# Reading a helical face of a cupin protein, one substitution at a time

What is the target? It is a cupin domain-containing protein from Bacteroides sp. 51, and the sequence shown may be one domain of it. Cupins are a large family named for their barrel-shaped fold.

Target sequence: MNEGSRIQCYRLGRGRVEHIAHAAHYRLFFLLEGKIFLKSQVAGKHLLYAKEMMMLPAGSEISCSAFDKSKFVILDCTVLRAKGNVSYMEELKEVALVYEPEKMVFPICIKLEKVLNGFFGYTMDGSCYTDSYDAVFIFLRSLYTPQELGALFAPMIRVELKVES

Where does the binder sit? It lies mainly against target helices, along K111 to F119 and D131 to L143, and on the loop residues Y122, T123 and Y129. The surface mixes greasy side chains (V115, F119, I138, F139) with charged ones: K111, K114 and R141 are positive, D131 and D134 negative.

What is the starting binder? It is a 65-residue miniprotein that meets the target through two helices and the loop between them. Helix 1 offers V13, V14, L17, M18 and M21; L25 is in the loop; helix 2 offers D30, I33, L34, F37, F41 and F44.

Starting binder sequence: MKKKKEKIKAGDVVLELMIEMLKNLKDEEDKKILKKFLKKFLKFTKKKGEVSDKAKKKAEKYLDQ

Structures and outcomes alike are computed here, and no experiment stands behind them. Each round tests one or more substitutions on the reference, the best-ranked design so far.

## Helix 1 and its surroundings

What happens to the starting design with L17K/L25K/F44Y, which puts lysines in helix 1 and the loop and a hydroxyl near the end of helix 2?

Prediction: the trio is predicted to impair binding severely, and the reference stays as it is. Beforehand, L17 touches the target's K111, V115 and F139, L25 touches I138, and F44 sits against Y122 and Y129. Afterward the model offers no dependable placement, so new contacts cannot be read. A likely reason is that two lysines bring charge to greasy contacts, though the round does not separate the three changes.

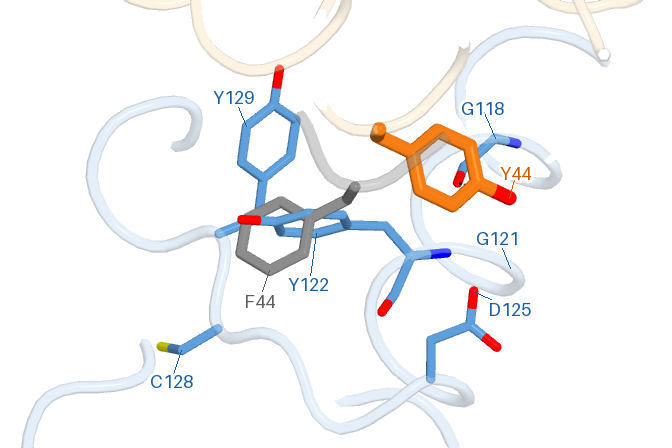
Close-up of F44Y near the target's Y122 and Y129, with the old side chain gray, the new one orange and the target's residues blue. Only one of the repeated predictions is pictured each time, with dashes for its possible hydrogen bonds; the description keeps to bonds found in a majority of the models.

Can a shorter, branched side chain serve at position 21 of helix 1, as in M21V?

Prediction: yes, M21V comes out ahead of the reference and is carried forward. V21 keeps M21's contacts with the target's F139 and S142. Over on helix 2, F37 picks up the target's D131 and S132, while I33 lets go of A82. Valine is smaller but still nonpolar, which probably suits the greasy face of F139.

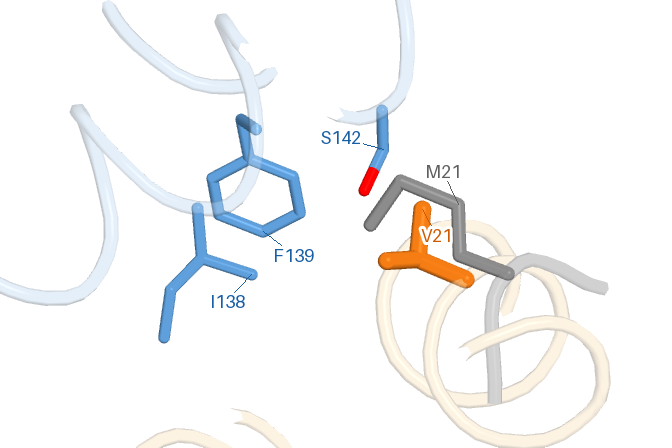
Close-up of M21V beside the target's F139 and S142.

Near the start of helix 1, what does an acid do in place of a greasy residue, as in V13D?

Prediction: V13D is favored by the calculation and joins the reference. Both V13 and D13 rest against the target's K114, so the neighbor is the same and the chemistry differs. A negative side chain plausibly suits a positive lysine better than valine does, although no salt bridge is modelled. The binder's F41 also gains contact with the target's G118.

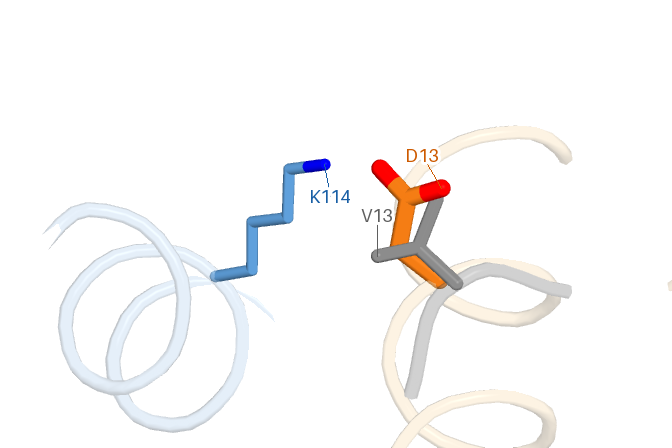
Close-up of V13D beside the target's K114.

What if helix 1 is trimmed at two positions and helix 2 gains a hydroxyl, as in V14A/L17V/I33T?

Prediction: the combination ranks better than the reference, and all three substitutions are kept. A14 has only light contact with the target's K114, V115 and G118, where V14 sat on V115. V17 holds K111 and V115, adds K114 and gives up F139. T33 stays against I138, as I33 did. Elsewhere, the binder's M18 and F41 reach the target's F119, and E20 reaches K111. Smaller side chains may let the helices settle closer, but no single change can claim the gain.

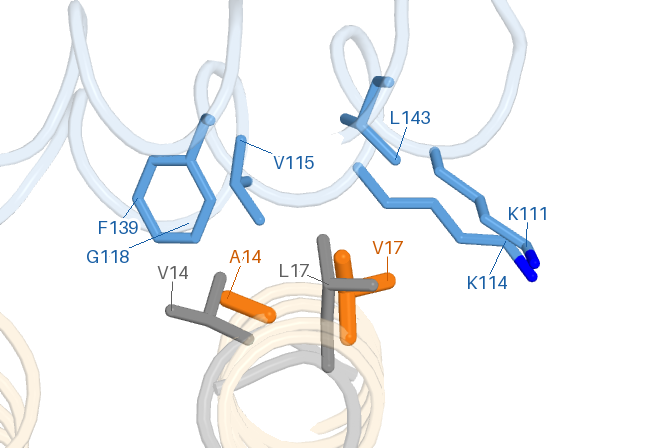
Close-up of L17V and V14A near the target's K111, K114 and V115.

## Helix 2 and the D131 to F139 face

What follows from F37L/K40N/T45R, three changes along helix 2 that alter shape, charge and reach?

Prediction: predicted affinity is higher, and the trio becomes part of the reference. L37 keeps F37's contacts with the target's F119 and Y122, and exchanges S132 and A135 for D131 and F139. K40's salt bridge with D131 becomes a hydrogen bond from N40. T45 had no steady partner, whereas R45 hydrogen-bonds to the backbone of G118. T33 gains D134 and F44 gains Y129, while M18 and F41 lose F119 and L34 loses I138. The longer arginine probably helps by reaching the target, but the round cannot say which change matters most.

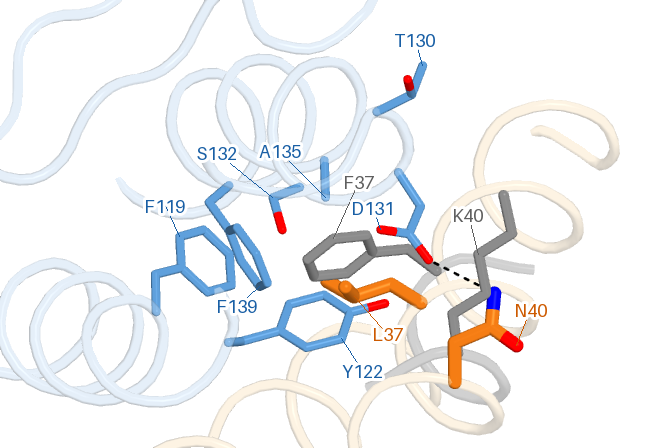
Close-up of F37L and K40N near the target's F119, Y122, D131 and F139.

Does a hydroxyl on the aromatic ring at position 44 matter when F44Y is tried alone?

Prediction: hardly; F44Y ranks level with the reference, which is unchanged. Y44 keeps F44's contacts with the target's G121, Y122 and Y129, and adds a hydrogen bond to the backbone of T123. The binder's L37 also gains A135. The ring is probably what counts here, with the extra polar contact adding little. This also makes F44Y a less likely culprit in the opening round, though the background has since changed.

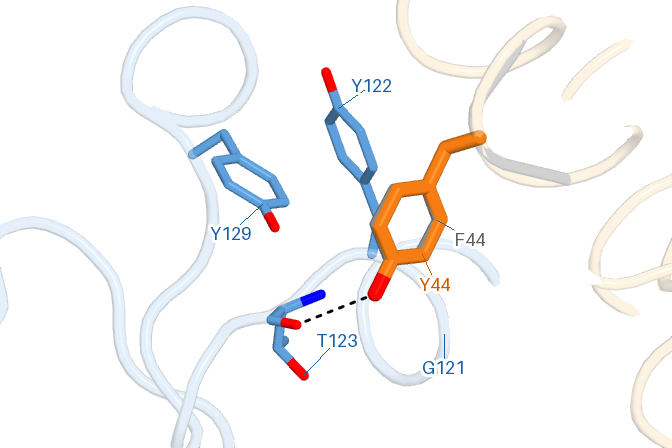
Close-up of F44Y near the target's Y122, T123 and Y129.

Is the positive charge at position 36 of helix 2 needed, or will K36T do?

Prediction: K36T makes no real difference, and the reference keeps K36. Both side chains have only a glancing contact with the target's D131. With so little contact either way, position 36 probably sits at the margin of the interface.

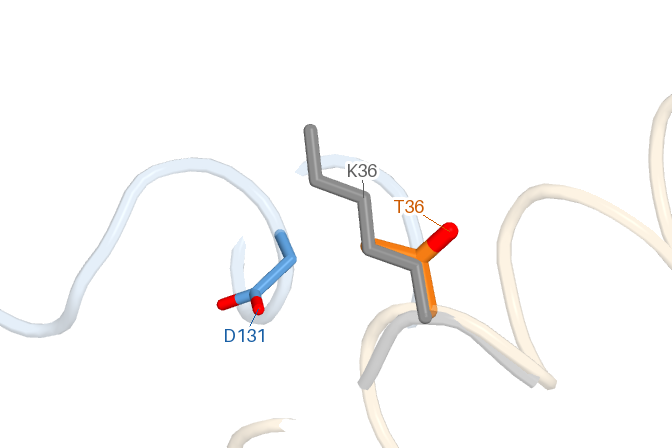
Close-up of K36T near the target's D131.

How does the reference take L25F/L37N/E50D, with a larger ring in the loop after helix 1, a polar residue in helix 2 and a shorter acid in a later loop?

Prediction: the trio comes out behind, and none of it is kept. F25 holds the target's I138 and adds S142. N37 loses F119, Y122, D131 and F139, and touches only A135. E50's faint contact with G121 disappears in D50. M18 regains F119, L34 regains I138 and K36 forms a salt bridge with D131, but F44 loses Y129. Polar asparagine is probably a poor stand-in for leucine among those greasy neighbors, though the three changes are not separated.

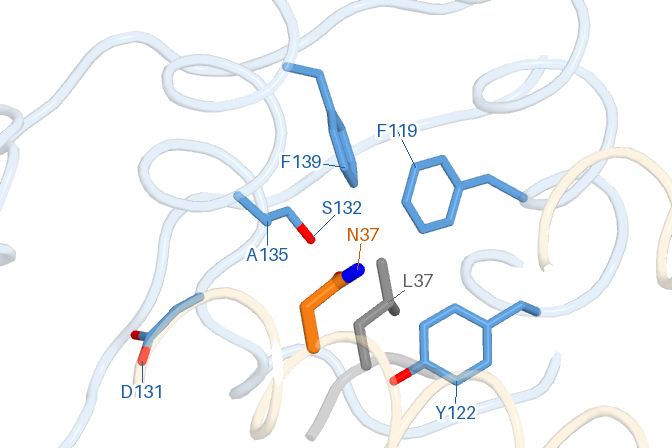
Close-up of L37N near the target's F119, Y122, D131 and A135.

What does F41Y, a hydroxyl added to the ring at position 41 of helix 2, do?

Prediction: F41Y is neither favored nor disfavored, and the reference stands. Y41 keeps F41's contacts with the target's G118 and Y122, and gains a hydrogen bond to the backbone of G118. As the ring and its neighbors are retained, the site probably accepts either aromatic residue.

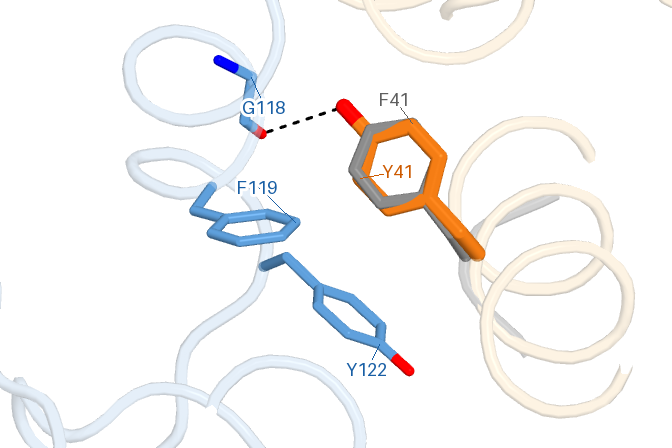
Close-up of F41Y near the target's G118 and Y122.

Should position 33 of helix 2 be greasy again, as in T33I?

Prediction: T33I is a tie with the reference, so T33 remains. Both residues touch the target's D134 and I138, and with I33 in place the binder's R45 also hydrogen-bonds to the backbone of G121. A neighborhood with one acidic and one greasy residue can plausibly accept either side chain.

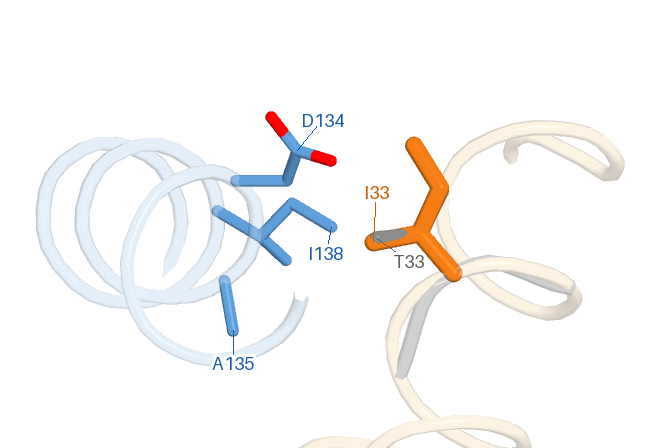
Close-up of T33I near the target's D134 and I138.

What does a negative charge do in the middle of helix 2, as in L37D?

Prediction: L37D is predicted to impair binding, and the reference is unchanged. L37 touches the target's F119, Y122, D131 and F139. D37 gives up all four, touches S132 and A135 instead, and hydrogen-bonds to both the side chain and the backbone of S132. M18 and F41 gain F119, while F44 loses G121. The new hydrogen bonds probably do not repay the loss of greasy contact, and here the substitution stands alone.

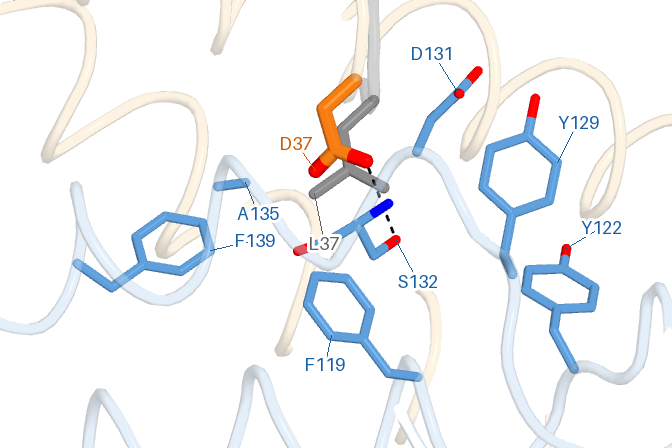
Close-up of L37D near the target's F119, D131, S132 and F139.

## The ends of the helices and the core between them

Can A10T, a small polar change near the start of helix 1, add anything?

Prediction: A10T leaves the ranking essentially where it was, and A10 stays. A10 only grazes the target's K114, N117 and G118, whereas T10 makes a firmer contact with N117. V21 regains S142, but R45 loses its hydrogen bond to the backbone of G118. These small shifts may simply offset one another.

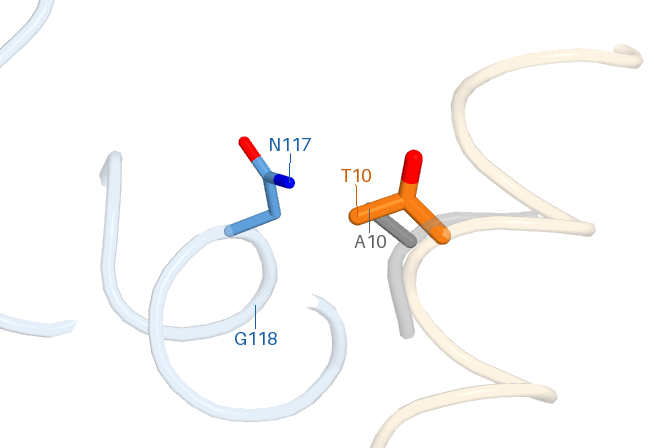
Close-up of A10T near the target's N117 and G118.

What comes of D13S/K36R/R45N, which removes a charge from each helix and swaps one positive residue for another?

Prediction: the trio ranks far worse, and the reference keeps D13, K36 and R45. S13 still touches the target's K114, but without a negative charge. R36 gains a salt bridge with D131. N45 loses R45's hydrogen bond to the backbone of G118 and only brushes Y122, while F44 loses Y129. Losing charge at 13 or reach at 45 may contribute, but A10T lost the same G118 bond at no cost, so the contacts do not fully explain so large a drop.

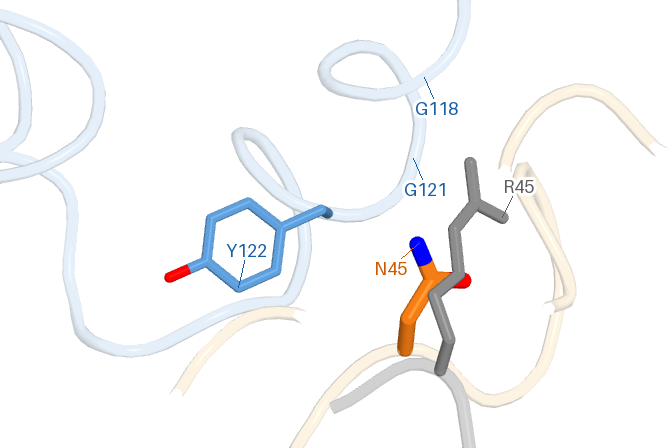
Close-up of R45N near the target's G118 and Y122.

Is there room for a ring at position 14 of helix 1, as in A14H?

Prediction: A14H is strongly disfavored by the calculation, and A14 stays. H14 actually makes firmer contact than A14, touching the target's V115, G118 and F119. Across on helix 2, however, T33 loses D134 and L37 loses Y122 and D131, while R45 gains Y122. The likely reason is size: histidine seems too bulky here, at the expense of contacts elsewhere.

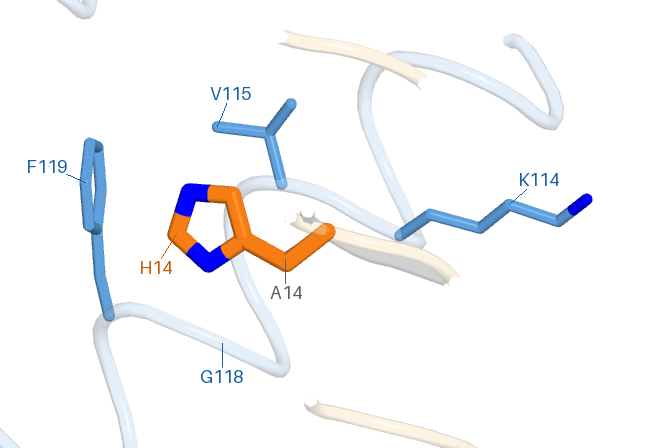
Close-up of A14H near the target's V115, G118 and F119.

What if the greasy core is reshaped with V17L/M18W/L25I, two larger side chains in helix 1 and a branched one in the loop?

Prediction: predicted affinity is much lower, and the reference is kept. L17 holds the target's K111 and K114 but loses V115. W18 keeps M18's contact with F139 and adds F119 and A135. I25 has only a weak hold on I138 and S142. L34 gains A135 and I138 and L37 gains D134, yet E20 loses K111, T33 loses D134 and L37 loses F119. Bulky tryptophan may crowd its surroundings, though the blame cannot be assigned to one change.

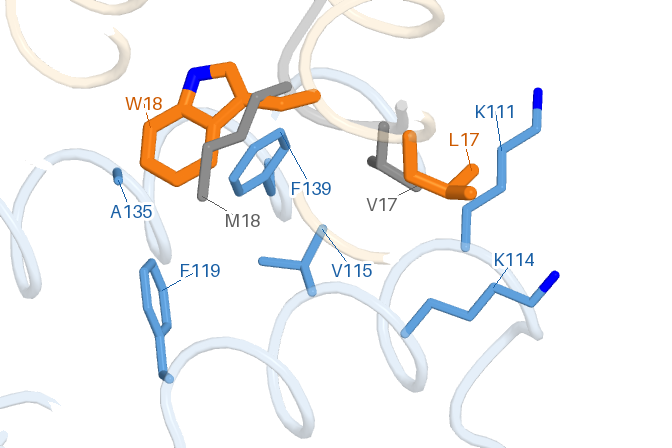
Close-up of V17L and M18W near the target's K111, V115, F119 and F139.

How does A10L/L25E/L37I fare, with more bulk in helix 1, an acid in the loop and a branched residue in helix 2?

Prediction: it comes out behind the reference, which does not change. L10 touches only the target's N117, and lightly. E25 gives up I138 for a salt bridge with R141. I37 keeps F119 and D131, gains A135 and loses Y122 and F139. M18 gains F119, V21 gains S142 and L34 gains I138, but T33 loses D134 and F44 loses Y129. The new salt bridge probably does not make up for the greasy contact lost, though the effects are mixed together.

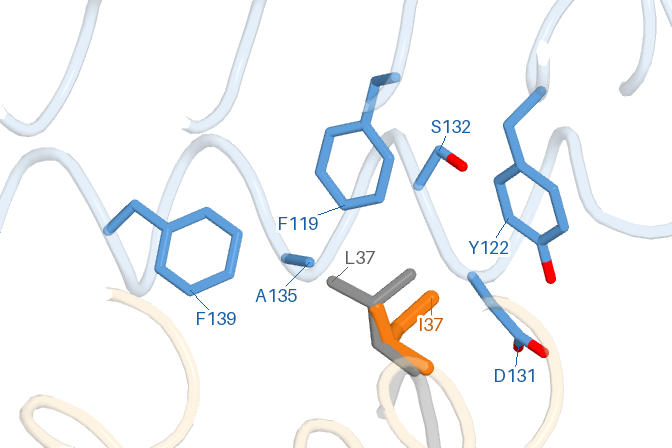
Close-up of L37I near the target's F119, Y122, D131 and A135.

Can L37R/F41M/E50R, two arginines and a flexible greasy residue, find better partners?

Prediction: the trio ranks worse, and the reference holds. R37 keeps the target's F119 and D131 and hydrogen-bonds to S132, but loses Y122 and F139. M41 trades G118 and Y122 for F119. R50 forms a salt bridge with D125. K7 and A10 gain Y122 and M18 gains F119, yet F44 loses G121, Y122 and Y129 altogether. Replacing an aromatic ring and a greasy leucine probably weakens the center of the interface, with no way to divide the blame.

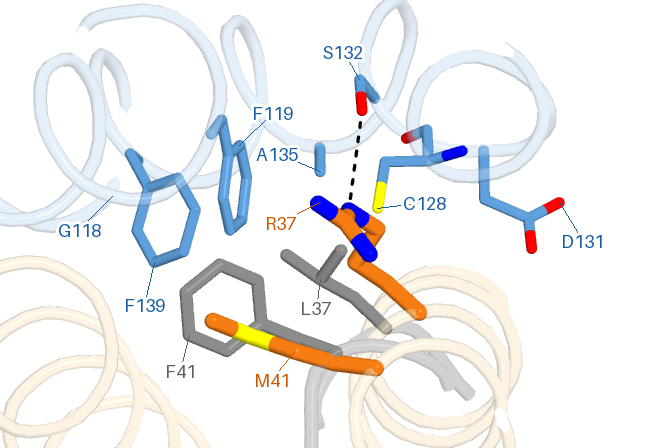
Close-up of L37R and F41M near the target's G118, F119, D131 and S132.

And V17S/F41L/E50G, which makes one residue in each helix smaller and strips the side chain from the loop?

Prediction: the combination is predicted to impair binding, and the reference stays. S17 hydrogen-bonds to the backbone of the target's K111 and still touches that residue, but loses K114 and V115. L41 keeps Y122 and drops G118, and G50 has no steady contact. M18 gains V115, L34 gains A135 and L37 gains S132, while T33 loses D134, L37 loses F139 and F44 loses Y129. Less greasy surface at 17 and no ring at 41 are plausible causes, not separated ones.

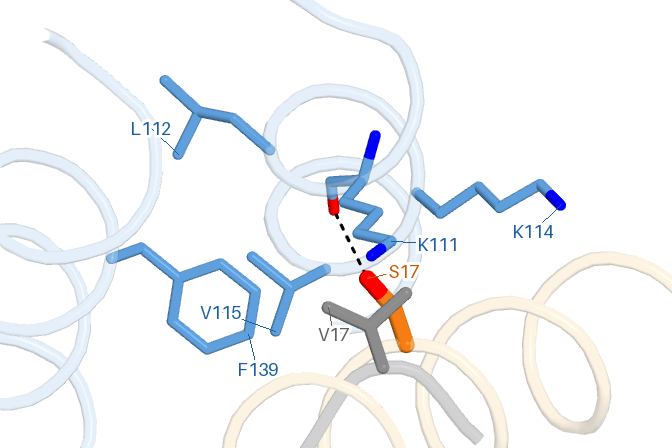
Close-up of V17S near the target's K111, K114 and V115.

## The whole interface

Which design ranks best overall? It is the one reached with F37L/K40N/T45R, which also carries M21V, V13D and V14A/L17V/I33T. It ranks far better than the starting design, and its interface is modelled with confidence.

Final binder sequence: MKKKKEKIKAGDDALEVMIEVLKNLKDEEDKKTLKKLLKNFLKFRKKKGEVSDKAKKKAEKYLDQ

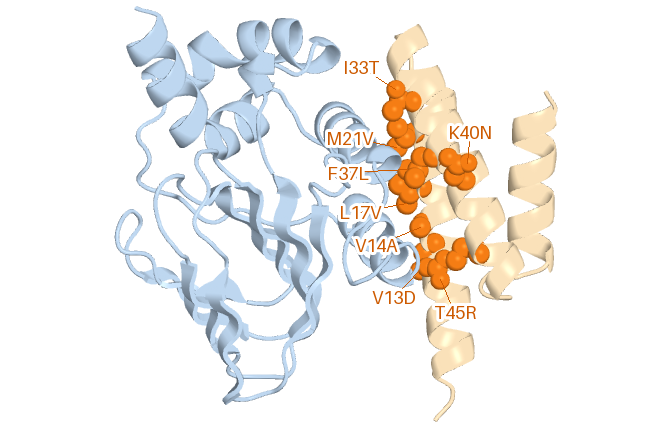
The whole final complex, with the target pale blue, the binder pale orange and the side chains that differ from the start shown as orange spheres.

What does this target want from a binder? The predictions favor a compact, greasy center with charge placed at its edges. At 37, leucine suits the target's F119, Y122 and F139: aspartate alone ranks worse, and asparagine, arginine and isoleucine all appear in losing combinations. At 41 and 44, an aromatic ring is the safe choice, and phenylalanine and tyrosine rank alike.

On helix 1, the predictions favor valine over methionine at 21, facing F139, and aspartate over valine at 13, beside K114. Position 14 should stay small, since histidine alone is costly. Valine at 17 belongs to the best design, while lysine, leucine and serine there all come in losing groups, so that preference is less certain. The same caution applies to leucine at 25, beside I138, and to arginine at 45 and asparagine at 40, which arrived together.

Positions 10, 33 and 36 tolerate the single changes tried. What should a designer avoid? Chiefly charge in the greasy center, bulk where helix 1 lies close, and the assumption that an added hydrogen bond or salt bridge pays for lost greasy contact.